The target is YwlE from Acetoanaerobium: MLKVAFVCTGNTCRSPMAEAILKYVLEKKGENLSEYRIYSLGIMAMNGDSASYNSIEVMKELKIDISSHRSQRVNPENIKADILITMGKSHKDFLIVNTTDTQILMLKEFAGYGEVDVRDPYGGSYYDYVDVRDEILDSIEKIADKIIELKKKKIGGL

The starting design is a 68-residue minibinder: SEAARRALRIIEELDRELRRREAELTEEYRRSGGSEEARREYERKKRIIVRIGFVLLLAYFVIQRALQ

Predicted starting complex, target first:
């Protein structure tokens, strides 16, 4: 089972969208999601909050339901993943000191765009959330095959 | 060191206590029916809890690095 965690600040806007989009893209590629644990976290999150209204609404346009998402704060146990994918550099910098065997990459870095943040849409319009969703979707489509290869290496190497 | 390992255990205990308080706060808010006053109080307490959780996490990671 490959463990993939998306990390942002509050775990109510960006990382819940990224979590759901990766599951969606992997299923479209014929992957068996039972071979993955895909989840999302926030460094400054309350445990148990819902995703933001705008995040839920923009995801409905892709026919992806995240209304059941409940936020989780980063803790010593839940950062034990095979790869941590952060929305921004500040999240990457915070995490890099605390994991010894976990790969940590920014989403857009992993997608080949360099060290570029996924913008925080908080306080913005519905349109800002659409832009962020599309940015995440584009990036995840570019990394999906890399994630499949990591899963094959972990399962095949065991 | 023994002192550093003890500090990690103390932080873990404080974090569990904080999570219990998070659960209590969320339940109190749910039982309140979601009035505007209850929502404001929930958000105010949430900001405090989130900051405490971040500080505990930072302390944990700093001490864990010192052990390695």
């Amino acid at each position: 089972m490959l463990k993939v965690a998306f990390v942002c600040t509050g775990n109510t806007c960006r990382s819940p969208m990224a979590e759901a989009i990766l599951k969606y893209v992997l299923e479209k590629k014929g992957e068996n999601l039972s071979e993955y644990r895909i989840y999302s976290l926030g460094i400054m999150a309350m445990n148990g909050d819902s995703a933001s209204y705008n995040s839920i609404e923009v995801m409905k346009e892709l026919k992806i339901d995240i209304s059941s998402h409940r936020s989780q704060r980063v803790n010593p146990e839940n950062i034990k993943a095979d790869i941590l994918i952060t929305m921004g550099k500040s999240h990457k910098d915070f995490l890099i000191v605390n994991t010894t065997d976990t790969q940590i990459l920014m989403l857009k870095e992993f997608a080949g765009y360099g060290e570029v943040d996924v913008r925080d849409p908080y306080g913005g319009s519905y349109y800002d959330y659409v832009d962020v969703r599309d940015e995440i979707l584009d990036s995840i489509e570019k990394i999906a095959d890399k994630i499949i290869e990591l899963k094959k290496k972990k399962i095949g190497g065991l | 060191s023994e002192a550093a390992r003890r500090a990690l255990r103390i932080i873990e205990e404080l974090d569990r206590e904080l999570r219990r308080r998070e659960a209590e706060l969320t339940e109190e808010y749910r039982r309140s029916g979601g009035s505007e006053e209850a929502r404001r109080e929930y958000e105010r307490k949430k900001r405090i809890i989130v900051r405490i959780g971040f500080v505990l996490l930072l302390a944990y990671f700093v001490i864990q690095r010192a052990l390695q």

The site combines a target loop running from Ile43 to Asp49, a second loop from Arg73 to Pro76, and helical residues including Ile79, Phe94 and Asn98. The binder's helix 2 lays mostly hydrophobic side chains across this surface, while helix 1 adds polar contacts. Every structure and outcome here is computed, and none has been checked by experiment. Each step mutates the best design so far, called the template.

The first step is E22N/F61T. Binder Glu22, in helix 1, rests on target Met46, hydrogen-bonds to Asn47 and forms a salt bridge with Arg73; binder Phe61, in helix 2, lies against target Ile79, Phe94 and Asn98. With E22N/F61T, the binder is predicted to bind the target far less readily. It cannot be placed reliably on the target. Losing either the charge or the ring could be responsible.

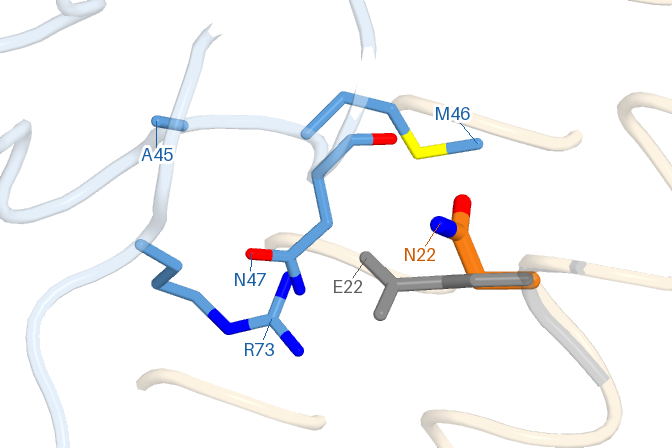
E22N, overlaid on the template's pose, with the old side chain gray, the new one orange, and target Ala45, Met46, Asn47 and Arg73 blue. These views use one predicted model apiece and draw its polar contacts as dashes; only those that persist from model to model count as bonds in the text.

Step 2, R19E, reverses the charge of a helix 1 residue that only grazes target Asn47. The prediction is that R19E may render the binder far more potent than the template. Glu19 also only grazes Asn47, but binder Lys46 now packs against target Asp49, and binder Val50 against target Ala45. Direct contacts hardly explain so large a gain; an acid may simply be a better neighbor for target Arg73. This variant becomes the template.

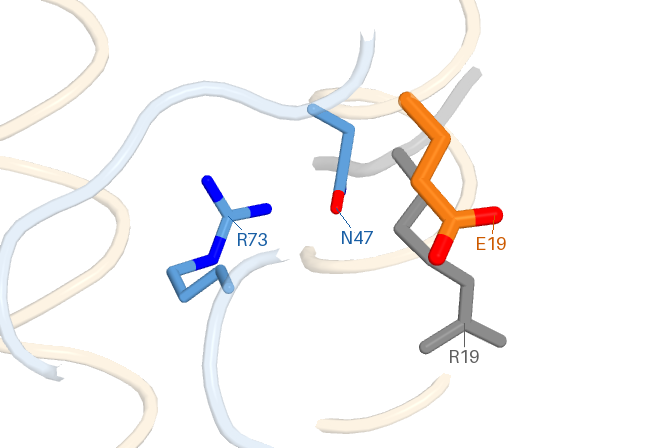
R19E beside target Asn47 and Arg73.

Step 3 is Y42A/F54G, both in helix 2. Tyr42 leans on target Met46 and hydrogen-bonds to Asp49, while binder Phe54 covers target Ile43, Met44 and Phe94. By the model's reckoning, this variant is a far weaker binder than the template. No dependable pose emerges, plausibly because removing both rings strips away much of the buried surface.

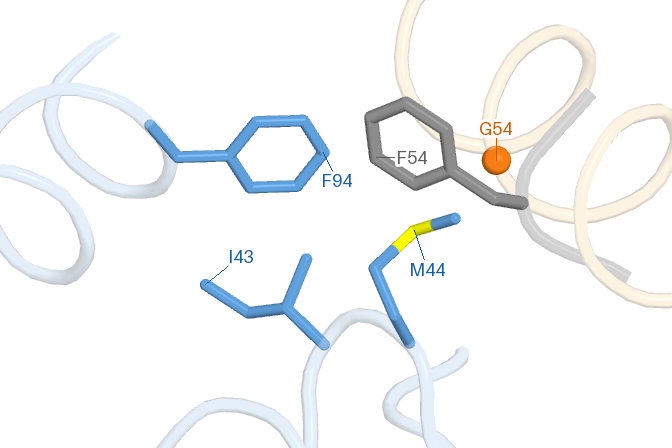
F54G with target Ile43, Met44 and Phe94.

In step 4, K46A trims a helix 2 lysine that lies along target Met46 and forms a salt bridge with Asp49. The K46A variant is predicted to bind worse. Ala46 still touches target Met46, but the bridge is gone, as are binder Asp15's bridge to target Arg73 and binder Leu25's contact with Met46. The lysine's charge pairing probably helps seat the binder.

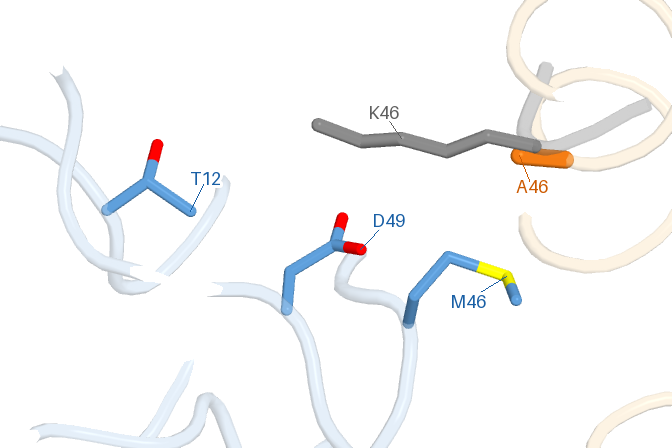
K46A near target Thr12, Met46 and Asp49.

Step 5 is L18R/F61M. Leu18, in helix 1, brushes target Arg73, and binder Phe61 sits against target Ile79, Phe94 and Asn98. Carrying these mutations, the binder is expected to bind far less readily. Its position on the target becomes uncertain. The new arginine may repel Arg73, or flexible methionine may replace the ring poorly.

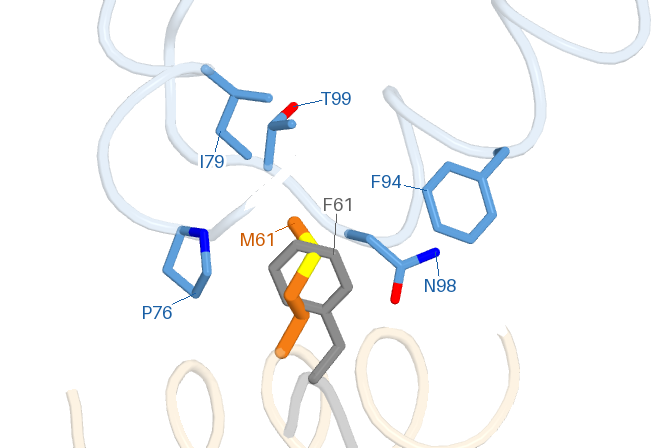
F61M among target Pro76, Ile79, Phe94, Asn98 and Thr99.

Step 6, L25F/F54M, alters a helix 1 leucine touching target Met46 and the ring covering target Ile43, Met44 and Phe94. As modelled, the pair may render the binder far less potent. Both new side chains keep the old partners, so those contacts do not explain the drop. Elsewhere, binder Arg30 gains a hydrogen bond to the backbone of target Gly48 but approaches target Arg70, a possible source of repulsion.

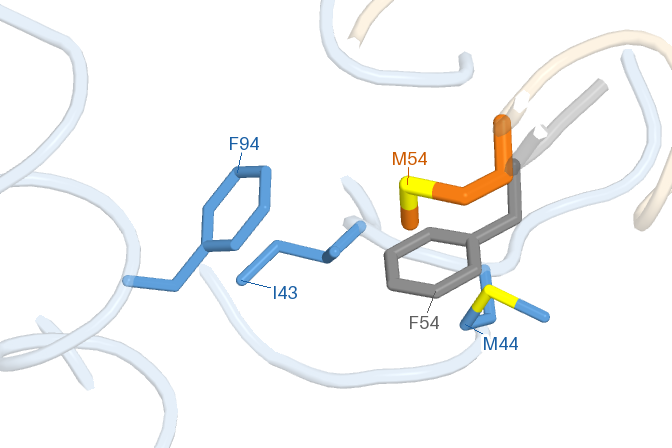
F54M against target Ile43, Met44 and Phe94.

Step 7 is V50Y/G53W, in helix 2. Val50 nestles against target Met44, Ala45 and Met46, and binder Gly53 just meets target Arg73. The model rates this variant a far weaker binder than the template. It finds no convincing pose, which suggests that one or both large rings lack room.

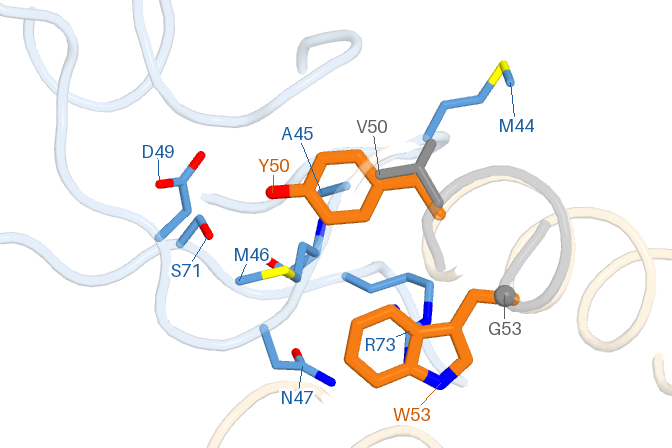
V50Y/G53W, overlaid on the template's pose, with target residues including Met44, Ala45, Met46 and Arg73.

Step 8 is E12R/T26V, in helix 1. Glu12 has no lasting target contact, and Thr26 skims target Met46 and Gly48. The E12R/T26V variant probably binds better, according to the prediction. Arg12 packs against target Pro76 and forms a salt bridge with Glu77, while binder Val26 settles onto target Gly48. Both plausibly extend the interface, though their shares cannot be separated. They join R19E in the template.

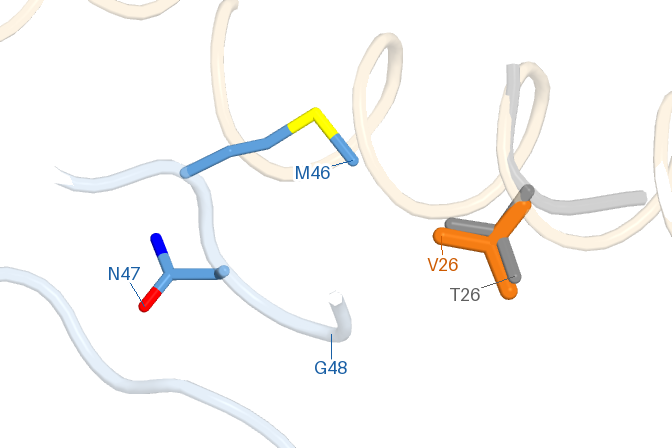
T26V beside target Met46, Asn47 and Gly48.

Step 9 is Y42F/F61L. Binder Tyr42 touches target Met46 and hydrogen-bonds to Asp49; in this template, binder Phe61 rests on target Phe94 and Asn98. So mutated, the binder is predicted to bind far less readily. Both positions keep their packing partners, but the hydrogen bond disappears, binder Val26 leaves target Gly48, and binder Ile49 leaves target Met46. Either the missing hydroxyl or leucine's different shape could be the cause.

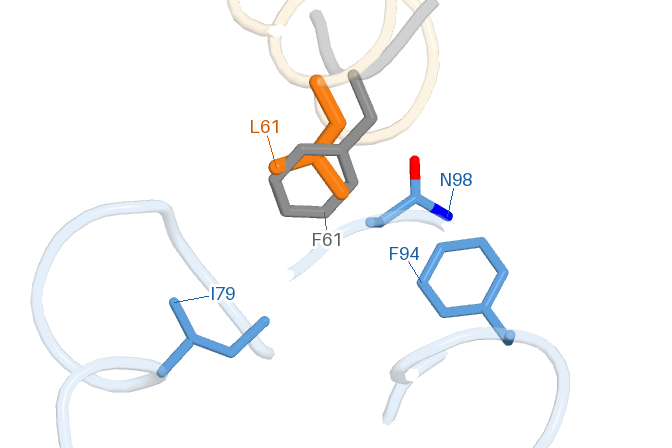
F61L with target Ile79, Phe94 and Asn98.

Step 10 is L57Q/R65L, in helix 2. Leu57 presses on target Val74 and Phe94, while binder Arg65 lightly touches target Val97 and Asn98. These mutations may render the binder far less potent, the model predicts. Gln57 makes only glancing contacts, Leu65 makes none that persist, and Arg12 and Val26 lose theirs. A polar amide probably suits the greasy patch poorly, although R65L may contribute.

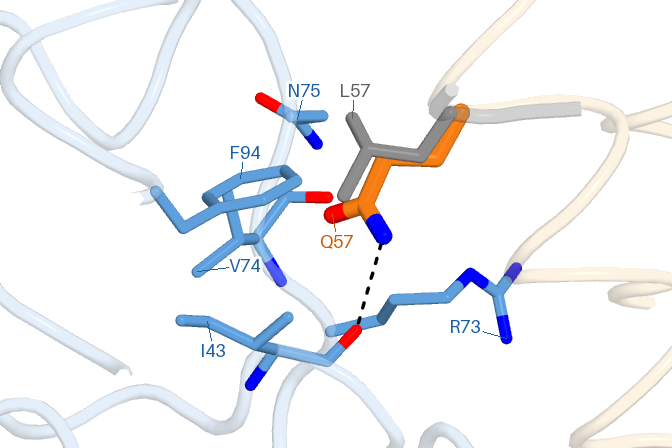
L57Q amid target Ile43, Arg73, Val74, Asn75 and Phe94.

Step 11, R65K, keeps the positive charge on the residue skirting target Val97 and Asn98. By the model's reckoning, the variant is about as good a binder as the template. Lys65 hydrogen-bonds to the backbone of target Val97, but a bond at the rim competes with water and may be worth little. The template stays.

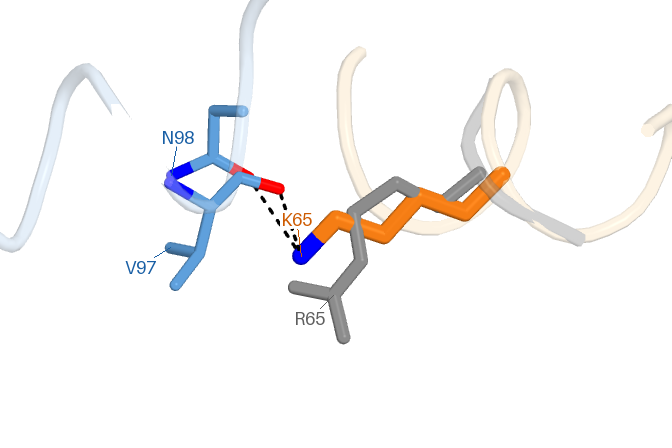
R65K next to target Val97 and Asn98.

Step 12 is F54Y/Q68R. Binder Phe54 covers target Ile43, Met44 and Phe94, and Gln68, at the binder's tail, grazes target Thr100. The variant is expected to bind about equally and is not kept. Tyr54 holds target Ile43 and Met44 but not Phe94, and binder Arg68 makes only faint contacts. Retaining a ring at position 54 may be enough.

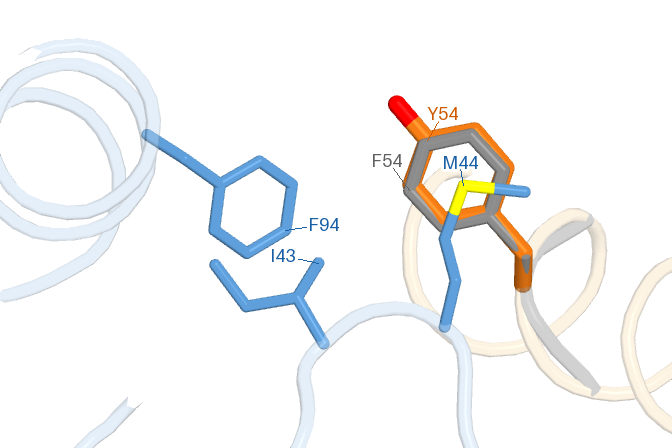
F54Y with target Ile43, Met44 and Phe94.

Step 13, D15E/E22L, changes the helix 1 acids that bridge to target Arg73; Glu22 also hydrogen-bonds to target Asn47. With both changed, the binder is computed to bind far less readily. No trustworthy pose results. Leucine can make none of Glu22's polar bonds, a likely cause, though the longer acid at position 15 may also fit badly.

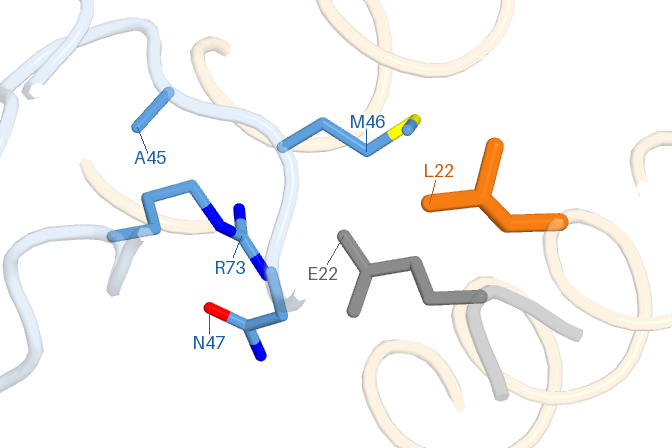
E22L facing target Ala45, Met46, Asn47 and Arg73.

Step 14 is Y42F alone, removing the hydroxyl that bonds to target Asp49. As modelled, Y42F may leave the binder about as potent as the template, which is retained. The ring still lies on target Met46 and Asp49, although binder Ile49 loses Met46. The hydroxyl thus seems dispensable, which points to F61L, alone or in combination, as the trouble in step 9.

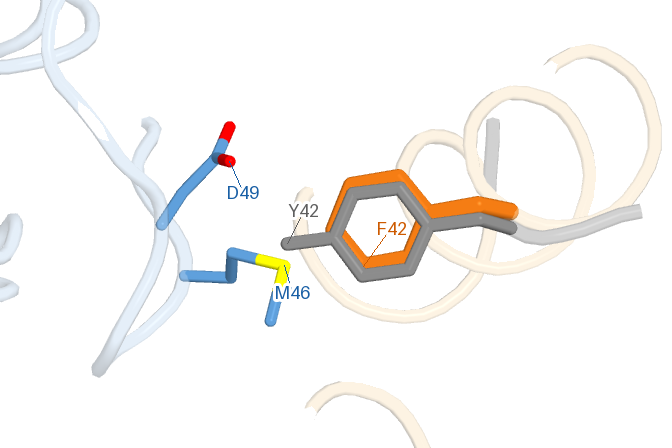
Y42F against target Met46 and Asp49.

Step 15 is R21K/F54Y. Arg21, in helix 1, has no regular target partner, and Phe54 meets target Ile43, Met44 and Phe94. The model judges this variant about as good a binder as the template, which again stays. Lys21 remains unengaged and Tyr54 keeps target Ile43 and Met44, further evidence that tyrosine is tolerated here.

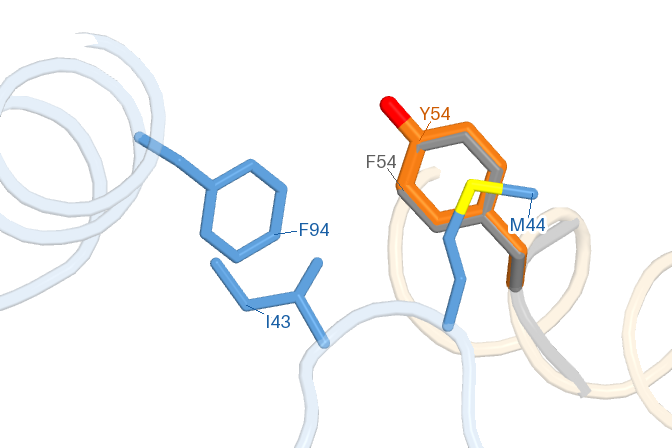
F54Y beside target Ile43, Met44 and Phe94.

Step 16, G53Q, adds a side chain where helix 2 passes close to target Arg73. The G53Q variant is predicted to bind far worse. The model cannot settle on a placement. Glutamine ordinarily suits a helix better than glycine does, so crowding against the target is the likelier explanation, and it would also fit the tryptophan in step 7.

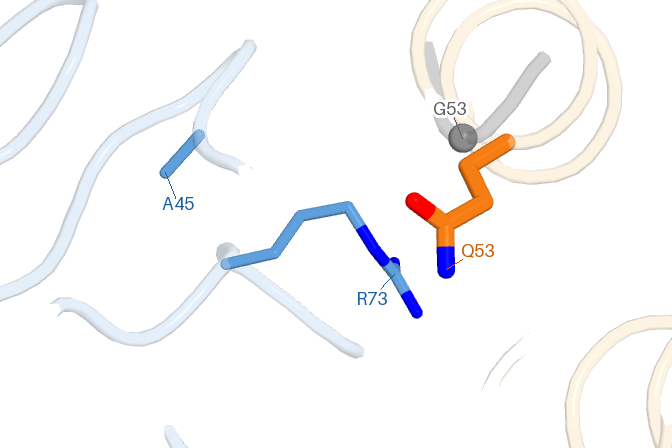
G53Q near target Ala45 and Arg73.

Step 17, L57A, shortens the leucine resting on target Val74 and Phe94. With L57A, the binder is expected to bind less readily. Ala57 scarcely reaches target Arg73 and Val74, and binder Arg12 slips off target Pro76. New contacts from binder Tyr60 and Phe61 to target Asn75 apparently do not compensate. Taken with step 10, this suggests that position 57 needs hydrophobic bulk.

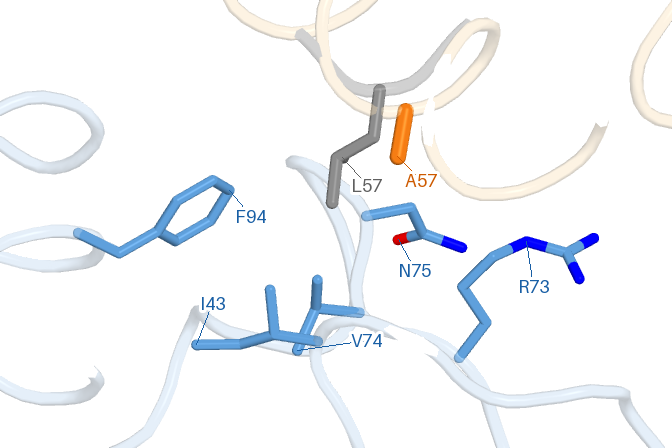
L57A among target Ile43, Arg73, Val74, Asn75 and Phe94.

Step 18 is E19I/F54L. Binder Glu19 brushes target Asn47 and Arg73, and binder Phe54 spans target Ile43, Met44 and Phe94. In the prediction, E19I/F54L may render the binder less potent. Ile19 keeps the light contacts, but Leu54 reaches only target Met44, and binder Arg12 loses target Pro76. The lost charge and the smaller side chain could each matter.

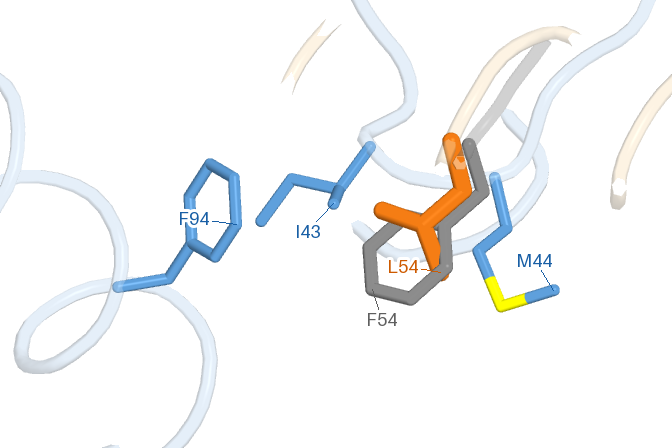
F54L with target Ile43, Met44 and Phe94.

Step 19, K46Q/F54V, replaces the lysine bridging to target Asp49 and the same Phe54 ring. By the model's reckoning, this variant is a weaker binder than the template. Gln46 makes a hydrogen bond in place of the salt bridge, and Val54 touches only target Met44. Binder Ile49 and Val50 also lose target Met46 and Ala45, respectively. Either mutation could loosen the hold on this loop.

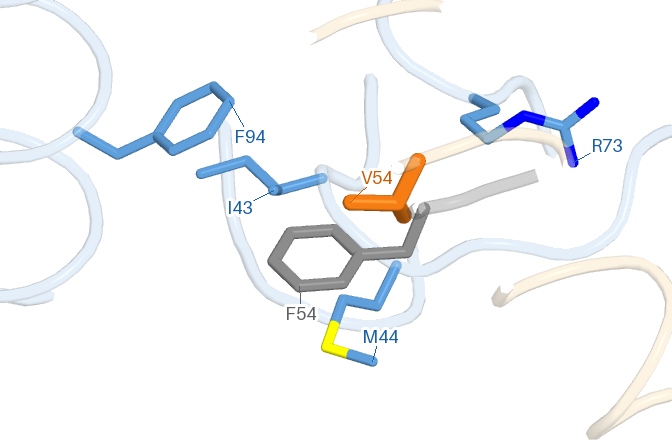
F54V near target Ile43, Met44, Arg73 and Phe94.

The best design carries E12R/R19E/T26V and is predicted to bind far better than the start, with a confidently modelled interface: SEAARRALRIIRELDRELERREAELVEEYRRSGGSEEARREYERKKRIIVRIGFVLLLAYFVIQRALQ

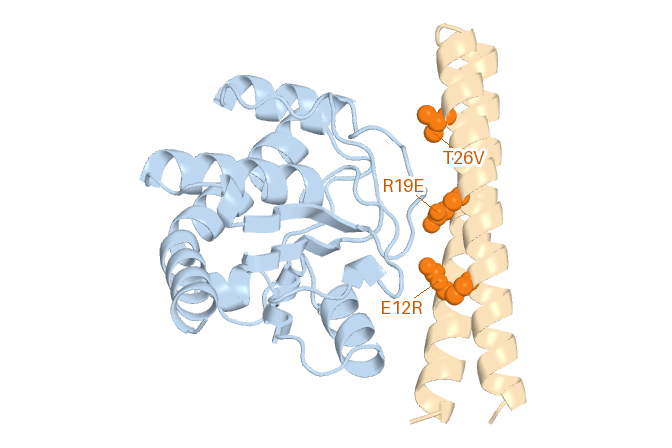
The final complex, with the target pale blue, the binder pale orange, and the E12R/R19E/T26V side chains as orange spheres.

The predictions favor a helix 2 that fits the target with hydrophobic side chains of particular sizes: phenylalanine or tyrosine at position 54 for target Ile43 and Met44, leucine at 57 for target Val74 and Phe94, and phenylalanine at 61 for target Phe94 and Asn98. Around target Met46, the best design places an aromatic ring at position 42 along with Leu25, Ile49 and a compact Val50. Position 53 is best left as glycine.

Around that core, the predictions favor complementary charges: binder Lys46 for target Asp49, binder Asp15, Glu19 and Glu22 near target Arg73, and binder Arg12 for target Glu77, a pairing introduced together with Val26 against target Gly48. Binder positions 21, 65 and 68 appear to tolerate the polar swaps tried. The predictions argue against adding bulk at 53, shortening Leu57, removing Lys46's charge, or placing a positive charge at 19. They also disfavor losing Glu22 or the rings at 54 and 61, though that evidence comes from paired mutations.